# Editing a nanobody against a Bacillus DUF1433 protein

The target is a DUF1433 domain-containing protein from the Bacillus cereus group: MNNKTNEEKEIVAKAEEVTIKYFKEREELDVVITGHEFSPNDFQTVFIDGHVKGDKSKTFGVGIEYGGGEYNISSRSYSKSLKLKE

The starting nanobody, numbered sequentially along its chain, is: QVQLQESGGGLVQAGDSLRLSCAASGRTFSINAMGWFRQAPGKEREFVAASSDYINEADSVKGRFTISRNNAKNTVYLQMNSLKPEDTAVYYCVAALGVSRRGLFYPGKYDYWGQGTQVTVSS

Backbone model:
């Protein structure tokens, strides 16, 4: 039952869901997820990469902390062309 | 070699604003990213924000802190609004030579560190 691949798939799915919801609700943007990367060492963070739907030049990366059972945004990286709301 | 010099720290009240500045000198043409870390007493260094082709920011400061950069002056700024006692720390200016988006969240990516400037926010 402790299959790391299945656990990682569940983590990514939740992190992607949180990311899409954040952009939709807080930034009023529809986004396309393009990839993910787990943090090095034991930081228990997965980075979710993507861009604004219809504009691949407006890219982002969002760090999602998943340790402790909740999925929380811990950091954001975005191209300067992507303008975010406060 | 690159040298980084911070300024603008001090003692303020909760709710106040401060603006930190960091000027780079030396071989500045090689700098890809400039940014800020902070370290509170007894805690690990914490990423705050960085500017390169990307803006990287910690969630804890979103909406309150704004990083900006004047490449002609080789200077990075951190505008800190709505300061809280939890923001009390030594703030370090950092610079990285290499290109990295995700690596900029981690202290090991930064090749140069300033001496730090103390920010103290009292309640």
């Amino acid at each position: 039952m402790n299959n790391k691949t299945n656990e990682e798939k569940e983590i990514v799915a939740k992190a992607e869901e949180v990311t899409i919801k954040y952009f939709k609700e807080r930034e009023e943007l529809d986004v396309v997820i393009t990839g993910h990367e787990f943090s090095p060492n034991d930081f228990q963070t997965v980075f979710i990469d993507g861009h604004v739907k219809g504009d691949k030049s407006k890219t982002f990366g969002v760090g999602i902390e998943y340790g402790g059972g909740e999925y929380n945004i811990s950091s954001r990286s975005y191209s300067k062309s992507l303008k975010l709301k406060e | 070699q690159v040298q980084l010099q911070e300024s603008g720290g001090g003692l303020v009240q909760a709710g106040d604003s401060l603006r930190l500045s960091c000027a780079a000198s030396g071989r500045t043409f090689s700098i890809n990213a400039m940014g800020w870390f902070r370290q509170a007493p007894g805690k690990e260094r914490e990423f705050v924000a960085a500017s390169s082709d990307y803006i990287n920011e910690a969630d804890s400061v979103k909406g309150r802190f704004t990083i900006s950069r004047n490449n002609a002056k080789n200077t990075v700024y951190l505008q800190m609004n709505s300061l809280k006692p939890e923001d009390t720390a030594v703030y370090y200016c950092v610079a990285a030579l290499g290109v990295s988006r995700r690596g900029l969240f981690y202290p090991g990516k930064y090749d140069y560190w300033g001496q730090g400037t103390q920010v103290t926010v009292s309640s």

All structures here are computed models, and every binding outcome is a prediction drawn from them rather than a measurement.

1. The first design puts arginine in place of Asn56, a CDR2 residue that lies against the target's Ser77 and hydrogen-bonds to it. The edit is predicted to destabilize the complex, and the starting sequence remains the running best. No reliable binding geometry emerges, perhaps because a long, charged side chain cannot reproduce asparagine's short polar contact.

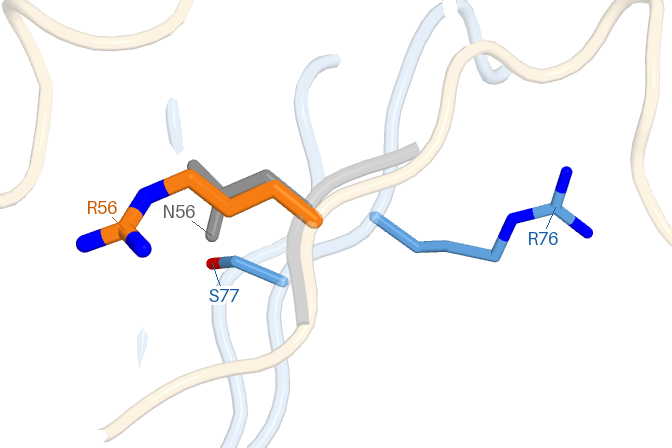
Arginine (orange) in place of the binder's Asn56 (gray), with target residues Arg76 and Ser77 (blue). The close-ups each come from a single predicted structure, whose polar contacts are dashed; only those that persist from model to model count as bonds in the text.

2. Aspartate goes in place of Glu57 in CDR2. The glutamate pairs its backbone with that of the target's Arg76, and both touches and hydrogen-bonds to target Tyr78. The modelled interface improves, making this design the running best. Asp57 gives up the Tyr78 contacts in this model but keeps the backbone pairing and adds a salt bridge to Arg76. Being one methylene shorter probably positions the carboxylate better for that arginine.

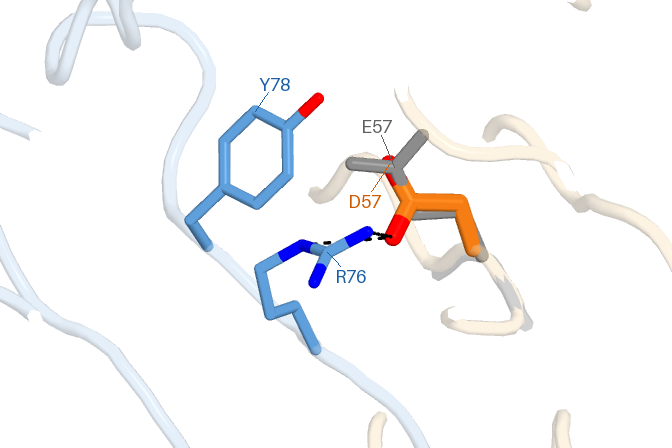
Aspartate in place of Glu57, with target Arg76 and Tyr78.

3. In CDR3, lysine is tried in place of Arg101, which rests on the target's Phe60 and Ser77 and hydrogen-bonds to both the side chain and backbone of Ser77. The calculation strongly disfavors the edit, which is dropped. The nanobody cannot be placed with confidence. Positive charge alone seems insufficient, since lysine lacks the flat guanidinium group that lets arginine donate several hydrogen bonds at once.

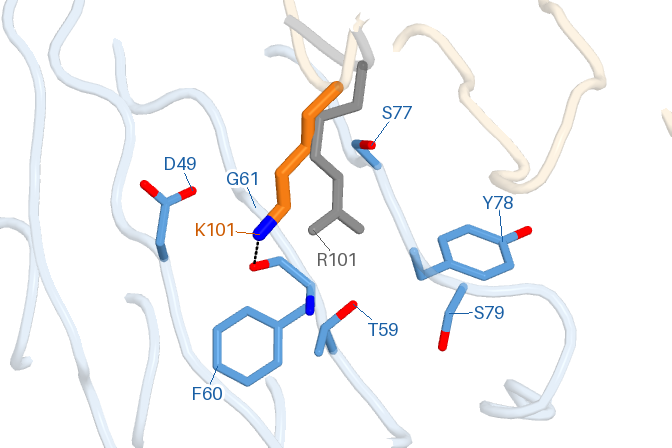
Lysine in place of Arg101, with target residues including Thr59, Phe60 and Ser77.

4. This design has tyrosine in place of Arg102, a CDR3 residue that contacts the target's Glu37 and Phe47 and forms salt bridges with Glu37 and Asp49. The edit is predicted to stabilize the complex greatly, and it joins Asp57 in the running best. Tyr102 lies across target Glu37, Phe47, Asp49 and Gly61 and hydrogen-bonds to Asp49. The binder's Phe105 and Tyr106 also gain contacts, while its Ser51 and Tyr54 lose some. The ring probably covers this patch of strands well enough to outweigh the lost salt bridges, particularly as glycine leaves room for a broad side chain.

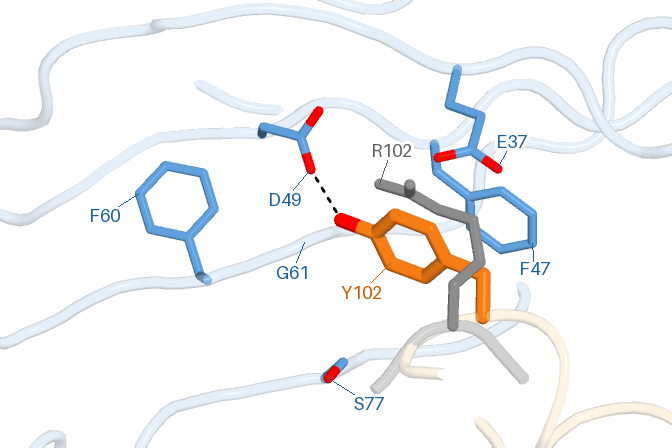
Tyrosine in place of Arg102, with target residues including Glu37, Phe47, Asp49 and Gly61.

5. Tryptophan is introduced in place of the binder's Asn56, the hydrogen-bonding partner of target Ser77. The modelled interface deteriorates, so asparagine stays. Trp56 still touches Ser77 but makes no hydrogen bond to it. The binder's Arg101 also shifts, losing bonds to target Thr59 and the Ser77 backbone while gaining one to the Phe60 backbone. The bulky ring appears to disturb a polar network shared by the two loops.

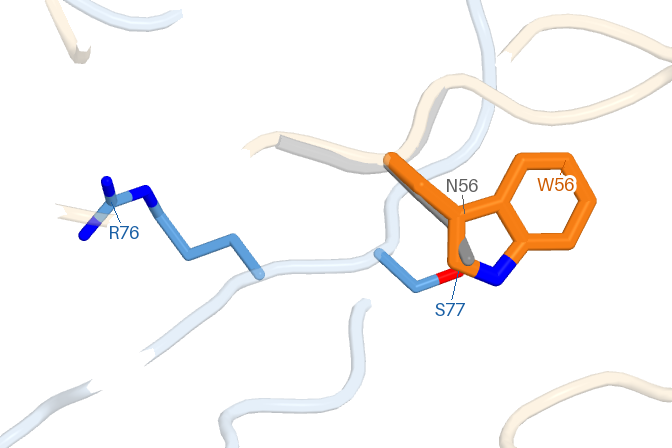
Tryptophan in place of Asn56, with target Arg76 and Ser77.

6. The edit here is glutamine in place of the binder's Tyr102, which covers target Glu37, Phe47, Asp49 and Gly61 and hydrogen-bonds to Asp49. It is heavily disfavored by the calculation and is not kept. Gln102 preserves the hydrogen bond but packs only against Glu37 and Phe47, and neighboring Arg101 loses a bond to target Ser77. This suggests that much of tyrosine's value lies in its ring.

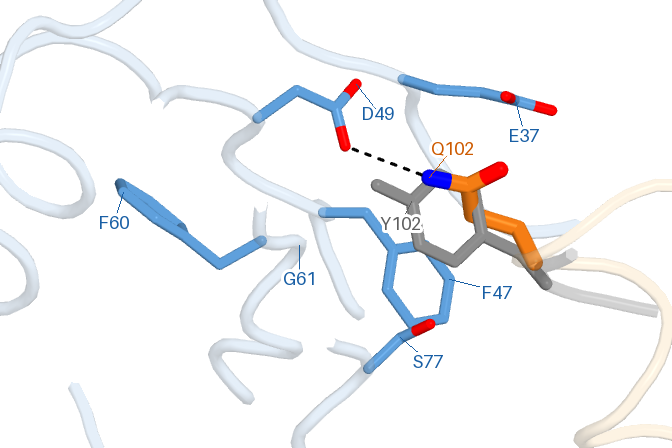
Glutamine in place of Tyr102, with target residues including Glu37, Phe47, Asp49 and Gly61.

7. Aspartate is placed in CDR3 in place of Tyr106, whose ring meets the target's Phe43, in a helix, and Phe47, in a strand. The change is predicted to destabilize the complex, leaving the running best as it was. Asp106 finds a hydrogen bond to target Asn41 but loses both phenylalanines, and several other binder contacts shift. A small charged group is probably a poor partner for this hydrophobic surface.

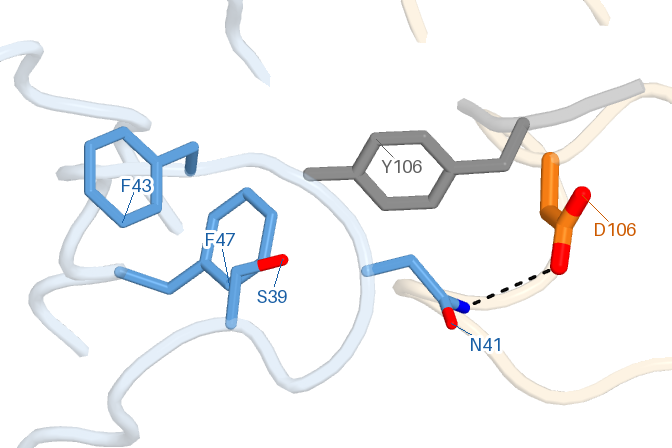
Aspartate in place of Tyr106, with target Ser39, Asn41, Phe43 and Phe47.

8. Next comes alanine in place of Asp59 in CDR2. The aspartate touches the target's Ile73 and Ser74, pairs with the Ser74 backbone and forms a salt bridge with Arg76. The calculation favors this design, which becomes the running best, carrying Asp57, Ala59 and Tyr102. Alanine keeps the packing and backbone bond without the salt bridge. Elsewhere, the framework's Lys62 switches its charge partner from target Glu27 to Glu86, and Asp57 loses a hydrogen bond it had regained with target Tyr78. A methyl group may suit Ile73 better than a carboxylate, especially with Asp57 already offsetting the charge of Arg76.

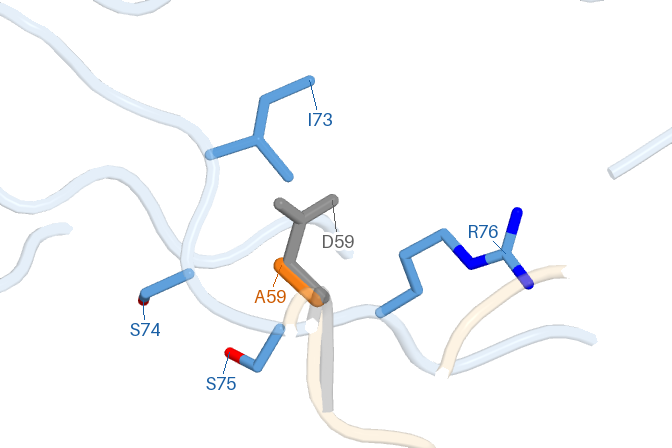
Alanine in place of Asp59, with target Ile73, Ser74, Ser75 and Arg76.

9. This design carries arginine in place of Ser52, a CDR2 residue whose backbone hydrogen-bonds to the target's Lys80. The modelled interface deteriorates sharply, and serine is retained. No dependable arrangement of the two proteins is found. A backbone contact does not explain such sensitivity to the side chain, though a small residue may be needed to preserve the loop's shape.

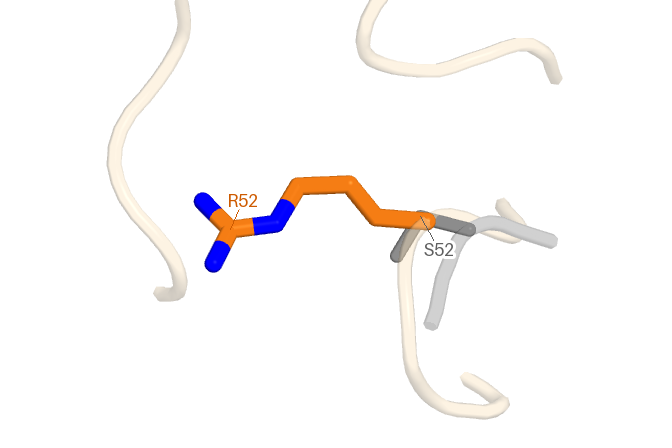
Arginine in place of Ser52, with no target residue near enough to be drawn.

10. Alanine is tested in place of the binder's Arg101, which in the running best hydrogen-bonds to target Thr59 and Ser77 and lies against Phe60 and Ser77. A large destabilization of the complex is predicted, and the edit is discarded. As with lysine, the nanobody's position becomes uncertain. Both results suggest that arginine's reach and multiple hydrogen-bond donors anchor CDR3 between two target strands.

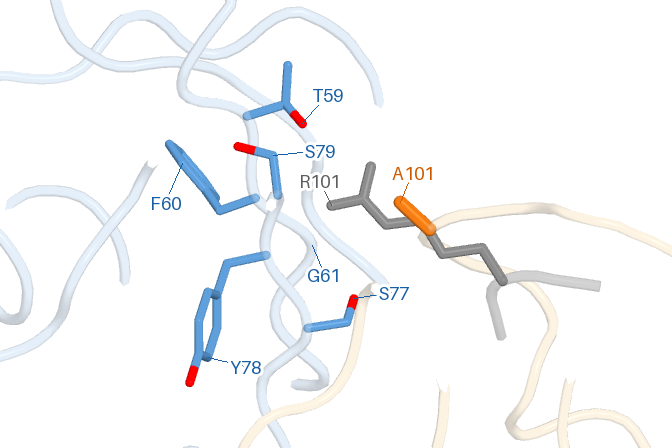
Alanine in place of Arg101, with target residues including Thr59, Phe60 and Ser77.

11. In CDR2, lysine goes in place of Ile55, which pairs its backbone with the target's Tyr78 and nestles against Tyr78 and Lys80. The design is disfavored by the calculation and set aside. Lys55 holds on to Tyr78 but no longer contacts Lys80. Isoleucine can rest on the hydrocarbon stem of that target lysine, whereas a second positive charge is likely to be repelled.

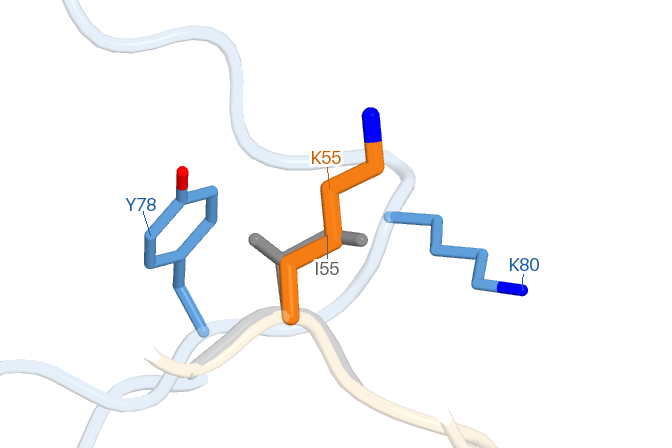
Lysine in place of Ile55, with target Tyr78 and Lys80.

12. The edit is threonine in place of Ser51, a CDR2 residue that now only grazes the target's Lys80. The modelled interface is about as good as before, and the running best keeps serine. Thr51 is just as peripheral, so its extra methyl group apparently has little to act on.

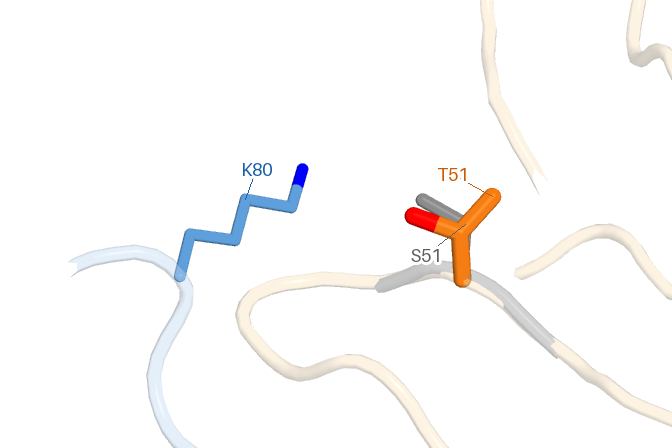
Threonine in place of Ser51, with target Lys80.

13. Isoleucine is put in place of the binder's Ser52, which reaches target Lys80 through a backbone hydrogen bond. The calculation strongly disfavors the design, and it goes no further. Again no trustworthy complex is obtained. A hydrophobic replacement fares as poorly as a charged one, which points to size or loop geometry, although the contacts cannot establish the cause.

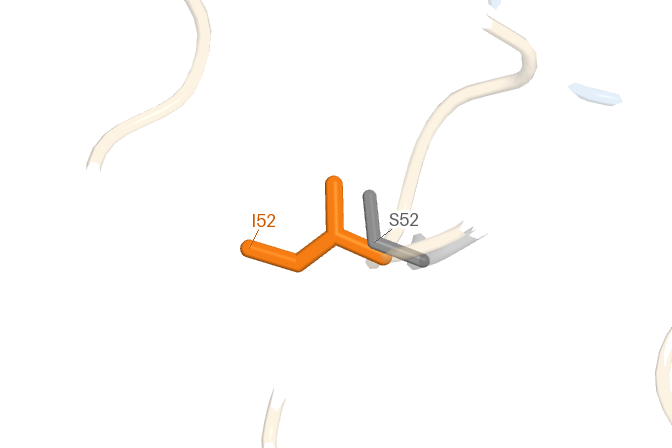
Isoleucine in place of Ser52, with no target residue near enough to be drawn.

14. This design has isoleucine in place of the binder's Ser51, at the fringe of target Lys80. The predicted stability of the complex is essentially unchanged, and the edit is not adopted. Ile51 does pack against Lys80, while the binder's Lys62 comes near the like-charged target Arg26. Together with the threonine result, this suggests a tolerant position where added contact brings little.

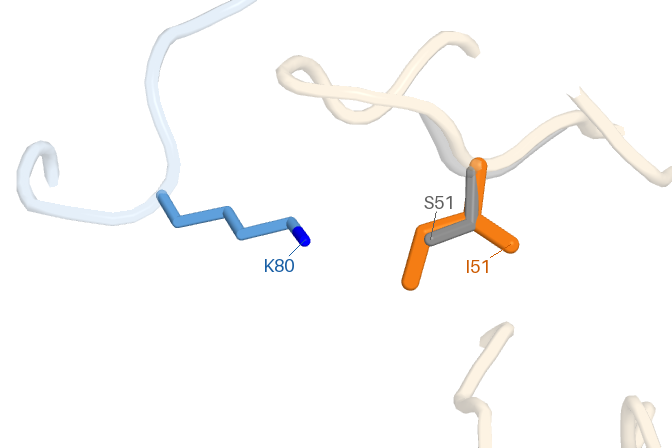
Isoleucine in place of Ser51, with target Lys80.

15. Serine is tried in place of the binder's Tyr102, the ring that spans target Glu37, Phe47, Asp49 and Gly61. The modelled interface deteriorates severely, so tyrosine remains. Ser102 hydrogen-bonds to Glu37 and touches Phe47 but reaches neither Asp49 nor Gly61. Farther away, the binder's Ala59 loses target Ile73 and its Lys62 loses Glu86. Arginine, glutamine and serine all offer polar contacts here, yet none covers as much of the patch as tyrosine, the likely reason all three fall far short.

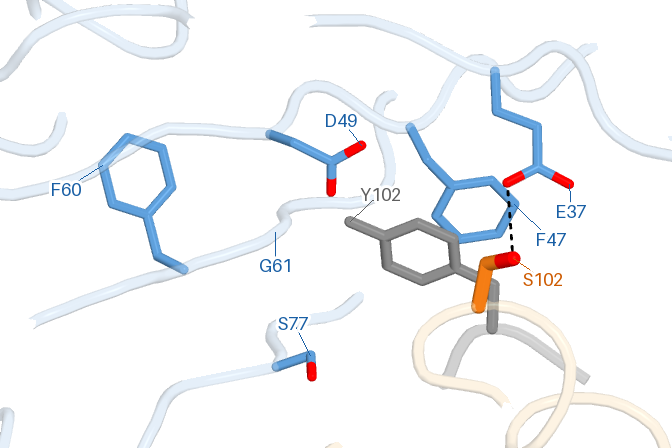
Serine in place of Tyr102, with target residues including Glu37, Phe47, Asp49 and Gly61.

16. Glutamate goes in place of the binder's Asn56, which touches and hydrogen-bonds to target Ser77. This edit is predicted to destabilize the complex greatly and is rejected. The modelling settles on no credible placement. Positive, aromatic and negative replacements have all done worse, and all are larger than asparagine, so the site seems to call for a compact, neutral, polar side chain.

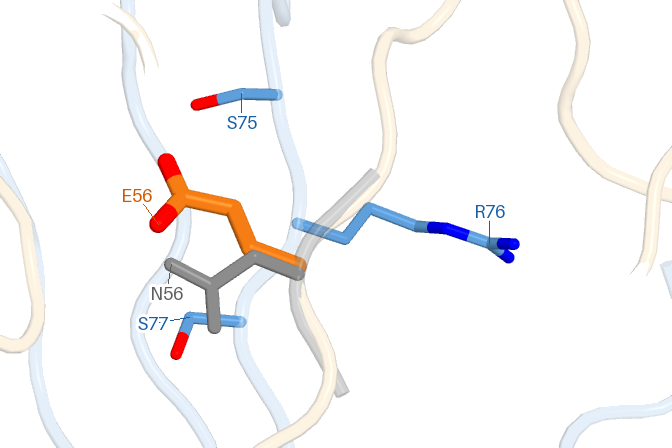
Glutamate in place of Asn56, with target Ser75, Arg76 and Ser77.

17. In CDR3, tyrosine is introduced in place of Phe105, which lies against the target's Phe47, Ser75 and Arg76. The calculation shows no clear preference, and the running best keeps phenylalanine. Tyr105 retains the packing on Phe47 and Ser75 and adds hydrogen bonds to Ser75 and the Arg76 backbone. These may only repay the cost of taking the hydroxyl out of water.

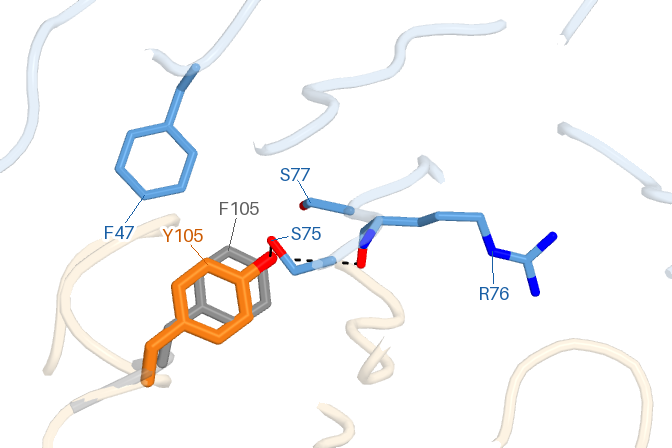
Tyrosine in place of Phe105, with target Phe47, Ser75, Arg76 and Ser77.

The best overall is design 8, with aspartate in place of Glu57, alanine in place of Asp59 and tyrosine in place of Arg102. Its interface is modelled with confidence, and the calculation favors it strongly over the starting nanobody.

Its sequence is: QVQLQESGGGLVQAGDSLRLSCAASGRTFSINAMGWFRQAPGKEREFVAASSDYINDAASVKGRFTISRNNAKNTVYLQMNSLKPEDTAVYYCVAALGVSRYGLFYPGKYDYWGQGTQVTVSS

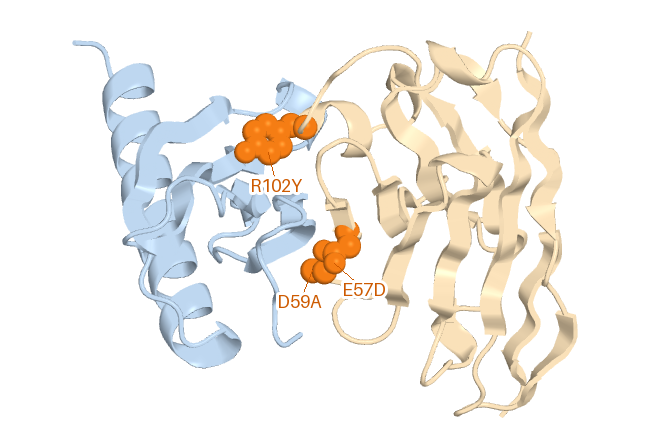
The final complex, with the target pale blue, the binder pale orange and the side chains that differ from the start as orange spheres.

For this target, the predictions favor a binder whose CDR2 pairs backbone to backbone with the strand from Ile73 to Tyr78, through binder positions 55, 57 and 59. Along that stretch they prefer hydrophobic isoleucine at 55 beside target Tyr78 and Lys80, asparagine at 56 for Ser77, aspartate at 57 for Arg76, and small, uncharged alanine at 59 beside Ile73.

In CDR3, they favor arginine at 101 to link target Thr59, Phe60 and Ser77, and tyrosine at 102 to cover the patch around Phe47 and Gly61 while hydrogen-bonding to Asp49. Aromatic rings at 105 and 106 complete the packing on target Phe47 and Phe43. Position 105 accepts phenylalanine or tyrosine, and position 51 accepts serine, threonine or isoleucine.

The predictions argue against bulky residues at binder position 52, larger or charged ones at 56, a positive charge at 55, even lysine at 101, and giving up the rings at 102 or 106. Extra salt bridges and hydrogen bonds are no guarantee of a better predicted complex, and appear to help only where the side chain also fits the surface.